# Recognition of an Aphanomyces Thioredoxin by a Nanobody

The target, a thioredoxin from Aphanomyces: MTVHEKAFESAADFKAEITKPEYNDKLIIVDFTATWCGPCQAIKPALHDLATAEAGVVFFAIDVDDSDGASGELGISAMPTFHAYKNGNKVGEVVGASIDKLKALVATHK

The starting binder, a nanobody: DVQLVESGGGLVNPGGSLRLSCAASGRTFSIYGMGWFRQAPGKEREFVVAIDRDGRIDDAVSLEGRFTISRDNAKNTVYLQINSLRPEDTAVYYCASLEMRYEGGGWIFKRLNYWGQGTLVTVSS

Predicted structure:
């Protein structure tokens, strides 16, 4: 499973994507990231390893500069930030570049 | 009301070294982290290295330790020592102030507050 790069003009567009039937009952992990953000780039290899290990979990990457409206409406003020969604609802988050916390978040909600 | 002015760029041979300086004016130097970023032609701006207000350093692993940051709070200046220069290091180098925290075993970057004009480093091929 790969990390899917996504861009959205608004939080509403993001919410419309994550409620599609193809994601029903699947955990979605969203990596809010930026190319200038050192820790965001540093965690990407571990994030890709996790995405490979967790085949049933959907991973999105959203660059906050490409999706500034959506990111702002979703309250993203620090990077990296990971949100966890299931069936359209936010079920958790990790702020900061901790793969251990992200693994724990995935284990809790998958 | 806050200015960051980079200097020290220029044309250098591969394998050479440069020291870039970033002079800050205004009141924000000591309360923020300071960082160096670069942008090569046709590429997005990328992280090089940062130092928080307490002197803790976060550096890009892909740059193999060739980039060393230091700060002199008395002079409101941050420096970038660049060693073993390669042609792929050719870029405009920017100094920036940012909110950064080390928390839970990882770095968090919040916001770039102020951004310099940049200084060009060209490494001949």

The site on the target joins three segments: Trp36 and Cys37, in a loop leading to helical Gly38 and Pro39; the loop from Ser77 to Pro80; and Val95, on a strand, with the loop from Gly96 to Ser98. The nanobody meets it mainly through CDR3, while framework residues Phe37 and Phe47 rest on target Trp36 and Gly38, respectively. Numbering is sequential along each chain and follows no antibody scheme.

All structures and binding effects here are computed, not measured, and may be mistaken. Each mutant is made from the baseline, the best design up to that point, and compared with it.

## Phe109 to Asn

In CDR3, Phe109 packs against target Trp36, Cys37 and Pro39, and its backbone hydrogen-bonds to that of target Met79. Phe109 to Asn is expected to weaken binding greatly. The mutant has no reliable bound arrangement, probably because a small polar amide cannot replace a ring on this nonpolar patch.

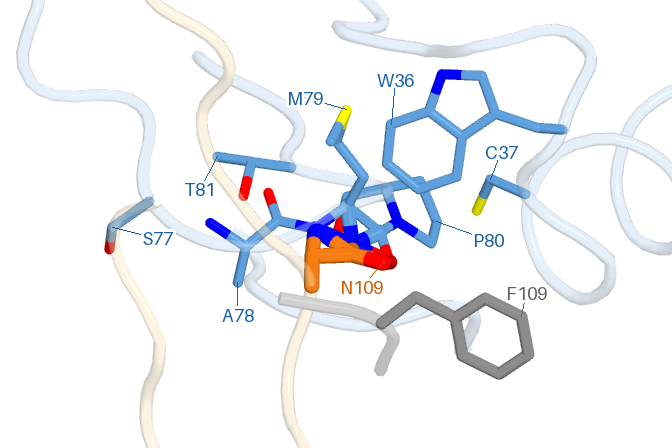
Phe109 to Asn near target Trp36, Cys37 and Met79, with the old side chain gray, the new one orange and target residues blue. In every panel, a dashed line is a polar contact in that particular model; a bond that most other predictions lack is treated as absent in the text.

## Ile108 to Arg

Neighboring Ile108 lies against target Ala78, Val95 and Gly96. For Ile108 to Arg, the predicted consequence is much worse binding. No dependable complex emerges, and a long, charged side chain is plausibly ill suited to these small, uncharged partners.

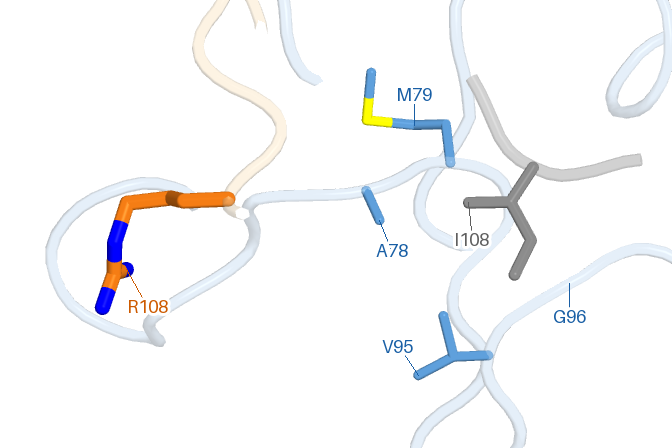
Ile108 to Arg, overlaid on the baseline pose, near target Ala78, Val95 and Gly96.

## Gly105 to Leu and Phe109 to Ser

Gly105 of CDR3 grazes target Ala97, while Phe109 covers the Trp36 patch. Together, Gly105 to Leu and Phe109 to Ser strongly disfavor predicted binding. The binder's placement becomes uncertain. Loss of the ring is a likely cause, although the added leucine may contribute.

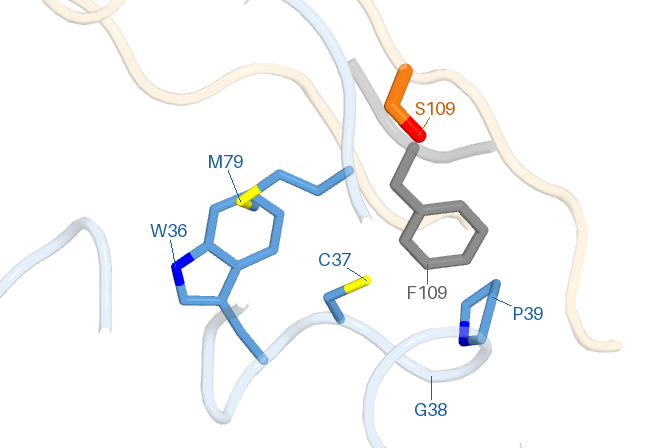
Phe109 to Ser near target Trp36, Cys37 and Pro39.

## Ile57 to Thr and Phe109 to Tyr

Ile57, in CDR2, has no persistent target contact, whereas Phe109 both packs and hydrogen-bonds. Ile57 to Thr with Phe109 to Tyr is expected to improve binding, and this mutant becomes the baseline.

Tyr109 preserves the packing on target Trp36, Cys37 and Pro39 and the backbone bond to Met79, presumably because it retains the ring. Thr57 remains uninvolved. Binder Arg45 loses its backbone hydrogen bond to target Thr35, and Ile108 loosens from target Val95 and Gly96. The contacts do not explain the gain, and this pair alone cannot assign the credit.

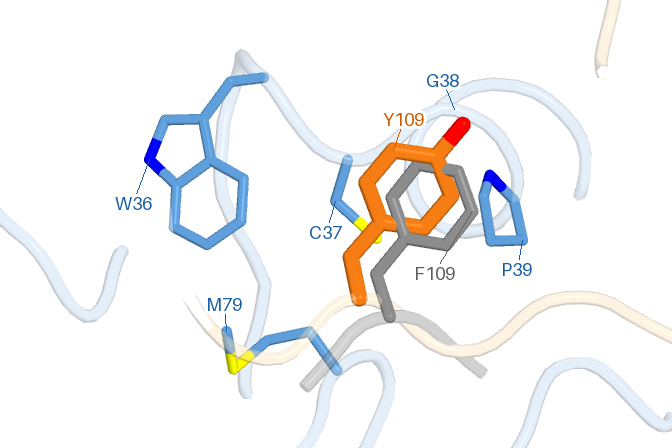
Phe109 to Tyr near target Trp36, Cys37, Pro39 and Met79.

## Ile108 to Thr and Leu112 to Ile

Ile108 now only brushes target Ala78, Met79 and Gly96, and Leu112 of CDR3 packs against target Trp36. With Ile108 to Thr and Leu112 to Ile, predicted binding worsens sharply.

Thr108 skims those same residues plus Pro39 and Val95, Ile112 still meets Trp36, and Tyr109 adds packing on target Gly38. Greater polarity at 108 or altered branching at 112 could be responsible, but the contacts show no obvious defect.

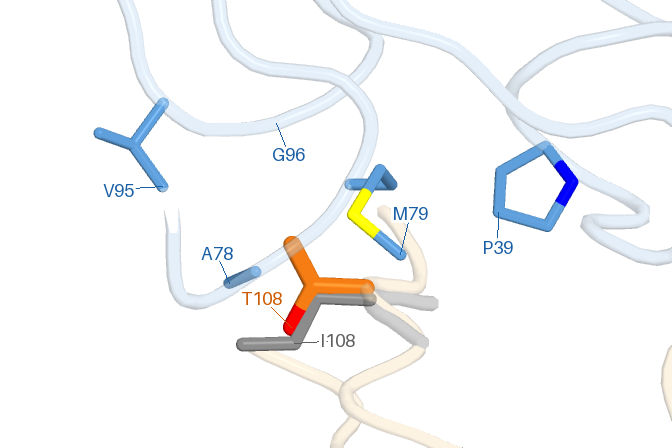
Ile108 to Thr near target Ala78, Met79, Val95 and Gly96.

## Leu98 to Phe and Leu112 to Gly

Both CDR3 leucines adjoin target Trp36, Leu98 lightly and Leu112 closely. Combining Leu98 to Phe with Leu112 to Gly disfavors binding in the prediction.

Phe98 now packs on Trp36, while Gly112 loses steady contact. Tyr109 reaches target Gly38, and binder Arg111 gains a salt bridge to target Asp68 and a hydrogen bond to the backbone of target Ile76. These additions may fail to repay the loss of the leucine side chain at 112.

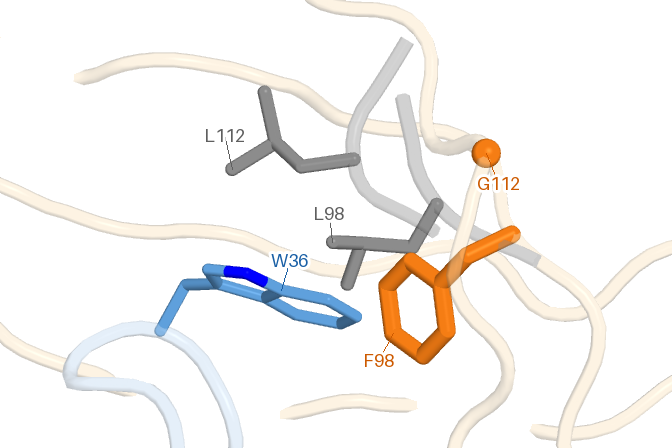
Leu98 to Phe and Leu112 to Gly beside target Trp36.

## Tyr109 to Arg

The Tyr109 ring sits against target Trp36, Cys37 and Pro39. Tyr109 to Arg is expected to weaken binding severely. No convincing docked structure results. Arginine can stack on tryptophan, but here it would probably bury a charge without a partner.

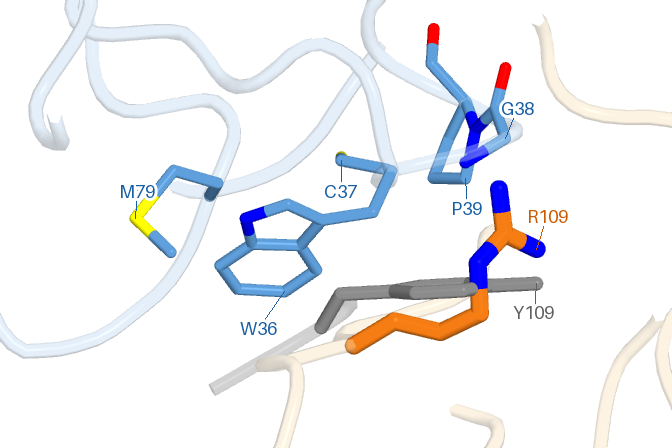
Tyr109 to Arg, overlaid on the baseline pose, near target Trp36, Cys37 and Pro39.

## Tyr109 to Ile

Tyr109 presents a broad, flat face to the same patch. When the mutation is Tyr109 to Ile, computed binding is far worse. The complex is again poorly defined, suggesting that hydrophobicity is insufficient without the reach and shape of a ring.

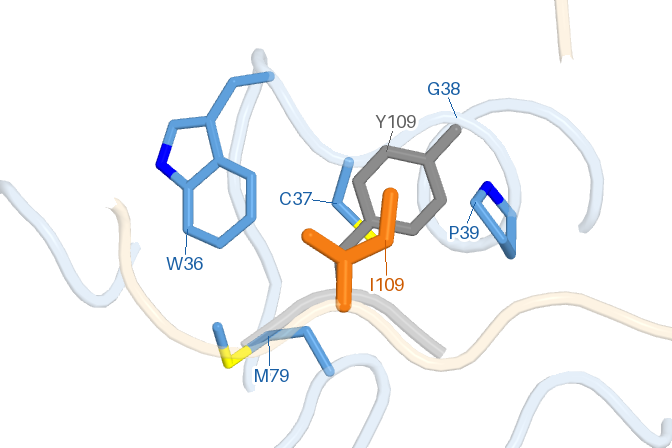
Tyr109 to Ile near target Trp36, Cys37 and Pro39.

## Gly106 to Leu

Gly106, in CDR3, makes no lasting contact with the target. Gly106 to Leu strongly favors predicted binding, and it joins Thr57 and Tyr109 in the baseline.

Leu106 packs against target Gly96 and Ile108 regains target Val95, although Lys110 gives up its packing on target Ala78. A target glycine leaves backbone exposed, and leucine likely covers this surface, extending the nonpolar interface. Replacing the binder's glycine may also steady CDR3.

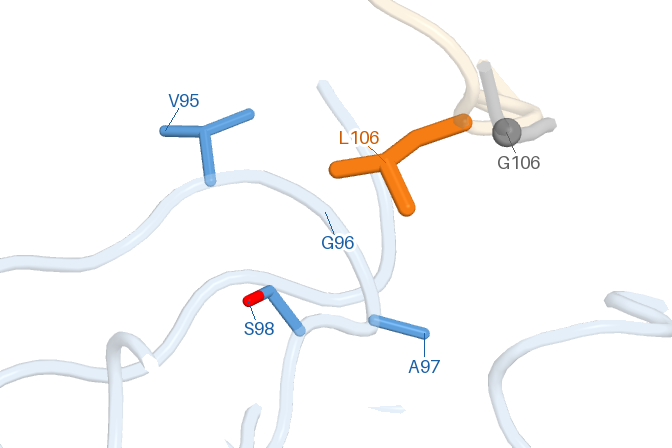
Gly106 to Leu beside target Val95, Gly96, Ala97 and Ser98.

## Tyr109 to Arg and Arg111 to Lys

Tyr109 rests on the Trp36 patch of the target, and Arg111 touches Trp36 only faintly. Tyr109 to Arg with Arg111 to Lys is expected to weaken binding greatly. The binder finds no well-defined position. Given the earlier arginine mutant, the change at 109 is the likelier cause.

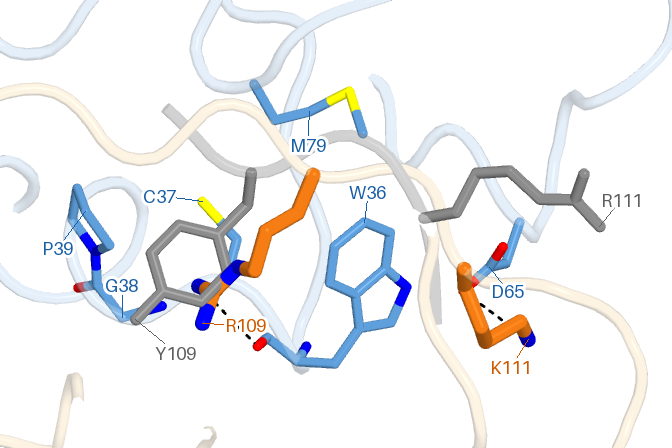
Tyr109 to Arg and Arg111 to Lys near target Trp36, Cys37, Asp65 and Met79.

## Tyr109 to Arg in the Leu106 background

With Leu106 present, Tyr109 still packs on target Trp36, Cys37 and Pro39 and bonds to the Met79 backbone. For Tyr109 to Arg alone, predicted binding falls steeply. No trustworthy complex forms, so the extra packing from Leu106 apparently cannot substitute for the ring.

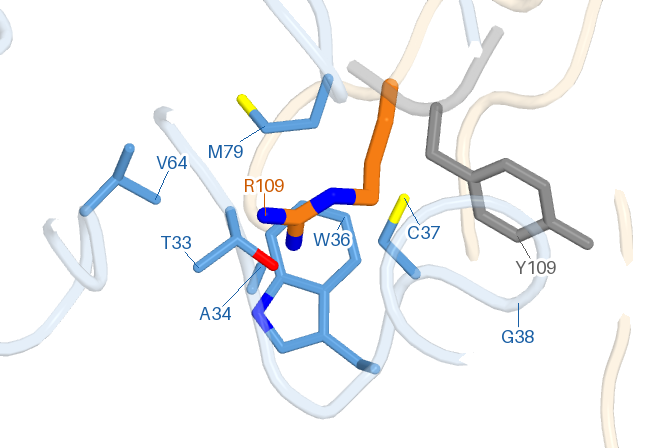
Tyr109 to Arg, overlaid on the baseline pose, near target Trp36, Cys37 and Met79.

## Leu112 to Trp

Leu112 shares target Trp36 with binder Tyr109 and Phe37. Leu112 to Trp heavily disfavors modelled binding. The bound geometry becomes uncertain, perhaps because a bulky indole cannot fit among the side chains already surrounding Trp36.

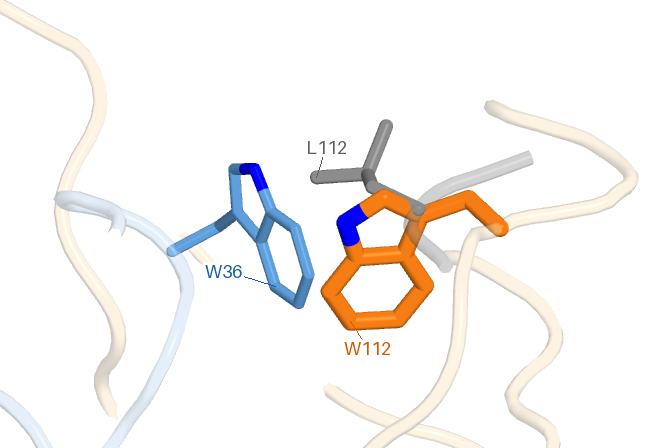
Leu112 to Trp beside target Trp36.

## Tyr109 to Pro and Leu112 to Thr

Both residues pack on target Trp36, and Tyr109 also supplies the backbone bond to target Met79. Tyr109 to Pro with Leu112 to Thr is expected to make binding much weaker. There is no credible binding mode. Proline removes the aromatic ring and the backbone NH, while threonine is shorter and more polar than leucine, so either could be at fault.

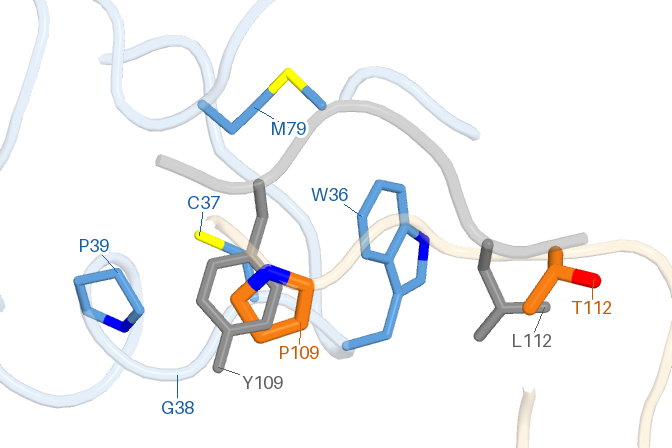
Tyr109 to Pro and Leu112 to Thr, overlaid on the baseline pose, near target Trp36, Pro39 and Met79.

## Asp58 to Phe and Leu112 to Val

Asp58 of CDR2 brushes target Gly38 and Pro39, and Leu112 lies on target Trp36. The computed consequence of Asp58 to Phe with Leu112 to Val is a large loss of binding.

Phe58 makes no consistent contact, Val112 retains Trp36, and Leu106 adds target Ser98. Valine may fit less snugly than leucine, or the new ring may be left exposed, but the effects cannot be separated.

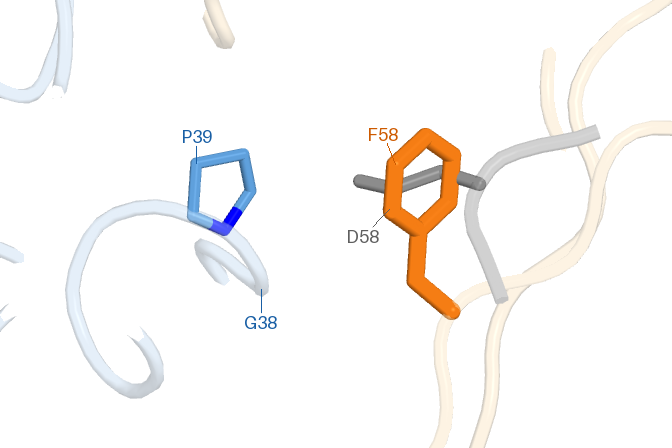
Asp58 to Phe near target Gly38 and Pro39.

## Trp107 to Leu and Ile108 to Met

In CDR3, Trp107 packs on target Pro39, and Ile108 on target Ala78 and Val95. Trp107 to Leu together with Ile108 to Met disfavors predicted binding.

Leu107 only grazes Pro39, while Met108 keeps both partners and adds Gly96. Binder Asp58 and Lys110 gain packing on target Pro39 and Ala78, respectively. Aromatic faces pair well with proline, so losing the indole may outweigh these gains, though methionine could share the blame.

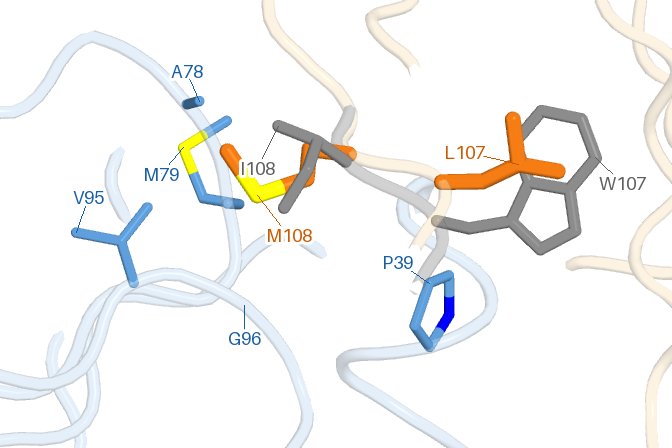
Trp107 to Leu and Ile108 to Met near target Pro39, Ala78, Val95 and Gly96.

## Tyr109 to Phe

Tyr109 contacts target Trp36, Cys37, Pro39 and Met79. Tyr109 to Phe, which restores the original residue, is expected to weaken binding.

Phe109 keeps the same packing and backbone bond, so the contacts do not reveal why the hydroxyl helps. This single mutation does isolate a preference for tyrosine, which suggests that it contributed to the earlier gain alongside Thr57.

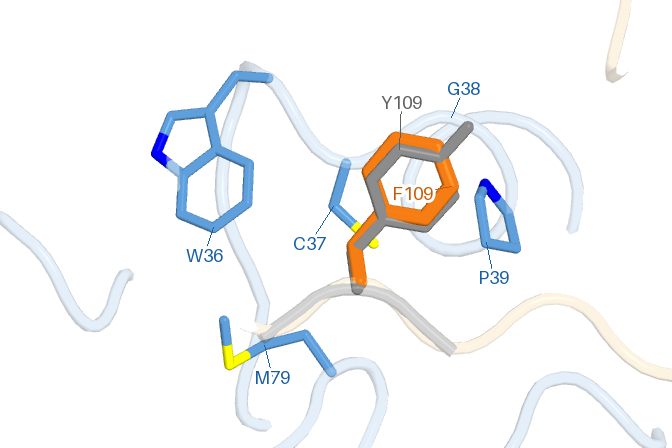
Tyr109 to Phe near target Trp36, Cys37, Pro39 and Met79.

## Arg53 to Lys and Lys110 to Gly

Arg53 in CDR2 has no stable target contact, and Lys110 in CDR3 lightly touches target Trp36, Ser77 and Met79. With Arg53 to Lys and Lys110 to Gly, predicted binding worsens greatly.

Both positions keep their contact patterns, and Tyr109 adds target Gly38, leaving the loss unexplained by contacts. Glycine might loosen the backbone next to Tyr109, but it is not tested alone.

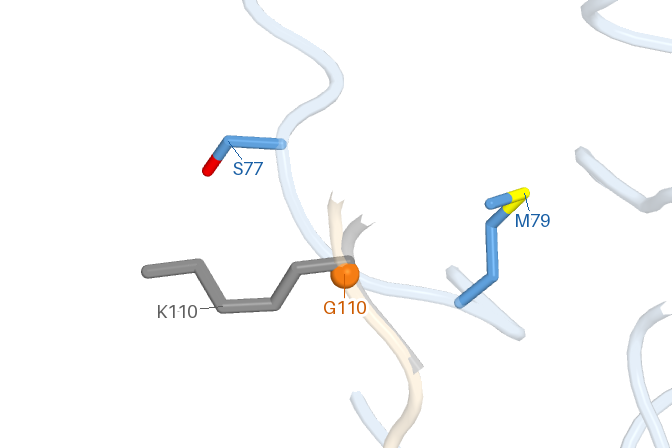
Lys110 to Gly near target Ser77 and Met79.

## Ile108 to Phe and Arg111 to Gln

Ile108 packs against target Ala78 and Val95, while Arg111 skims target Trp36. Ile108 to Phe with Arg111 to Gln disfavors binding as modelled.

Phe108 keeps both partners and adds target Gly96, and Gln111 remains marginal. The ring may fit less well than isoleucine, or the lost charge may matter; the contacts do not decide between them.

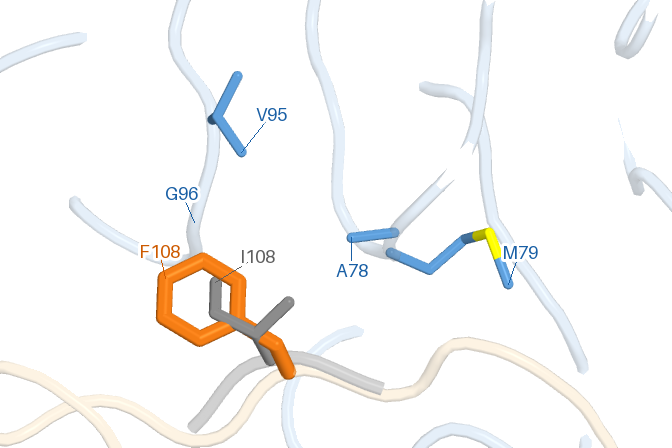
Ile108 to Phe near target Ala78, Val95 and Gly96.

## What the target wants from a binder

The best design carries Ile57 to Thr, Gly106 to Leu and Phe109 to Tyr. It is predicted to bind far better than the starting nanobody, through a confidently modelled interface.

Its sequence: DVQLVESGGGLVNPGGSLRLSCAASGRTFSIYGMGWFRQAPGKEREFVVAIDRDGRTDDAVSLEGRFTISRDNAKNTVYLQINSLRPEDTAVYYCASLEMRYEGGLWIYKRLNYWGQGTLVTVSS

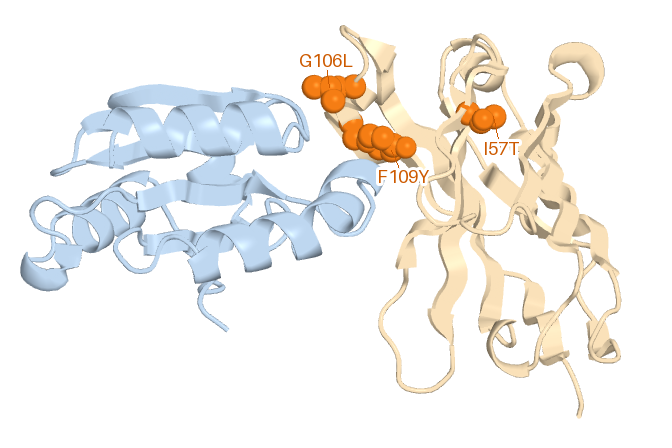
The whole final complex, with the target pale blue, the binder pale orange and the side chains that differ from the start as orange spheres.

The predictions favor a largely nonpolar CDR3 surface centered on an aromatic residue at 109, with tyrosine preferred to phenylalanine. Its ring packs on target Trp36, Cys37 and Pro39 while its backbone bonds to Met79. Leucine at 106 extends this surface onto target Gly96.

They also favor keeping tryptophan at 107 against target Pro39, isoleucine at 108 against Ala78 and Val95, and leucine at 112 against Trp36, although much of that evidence comes from paired mutations. Framework Phe37 and Phe47 complete the interface at target Trp36 and Gly38 but are never varied. Thr57 has no demonstrated role of its own.

The changes to avoid, by these predictions, are nonaromatic residues at 109, arginine at 108 and tryptophan at 112, with caution over glycine at 110. Several mutants gain contacts yet lose predicted affinity, so the fit of the central side chains appears to matter more than touching more of the target.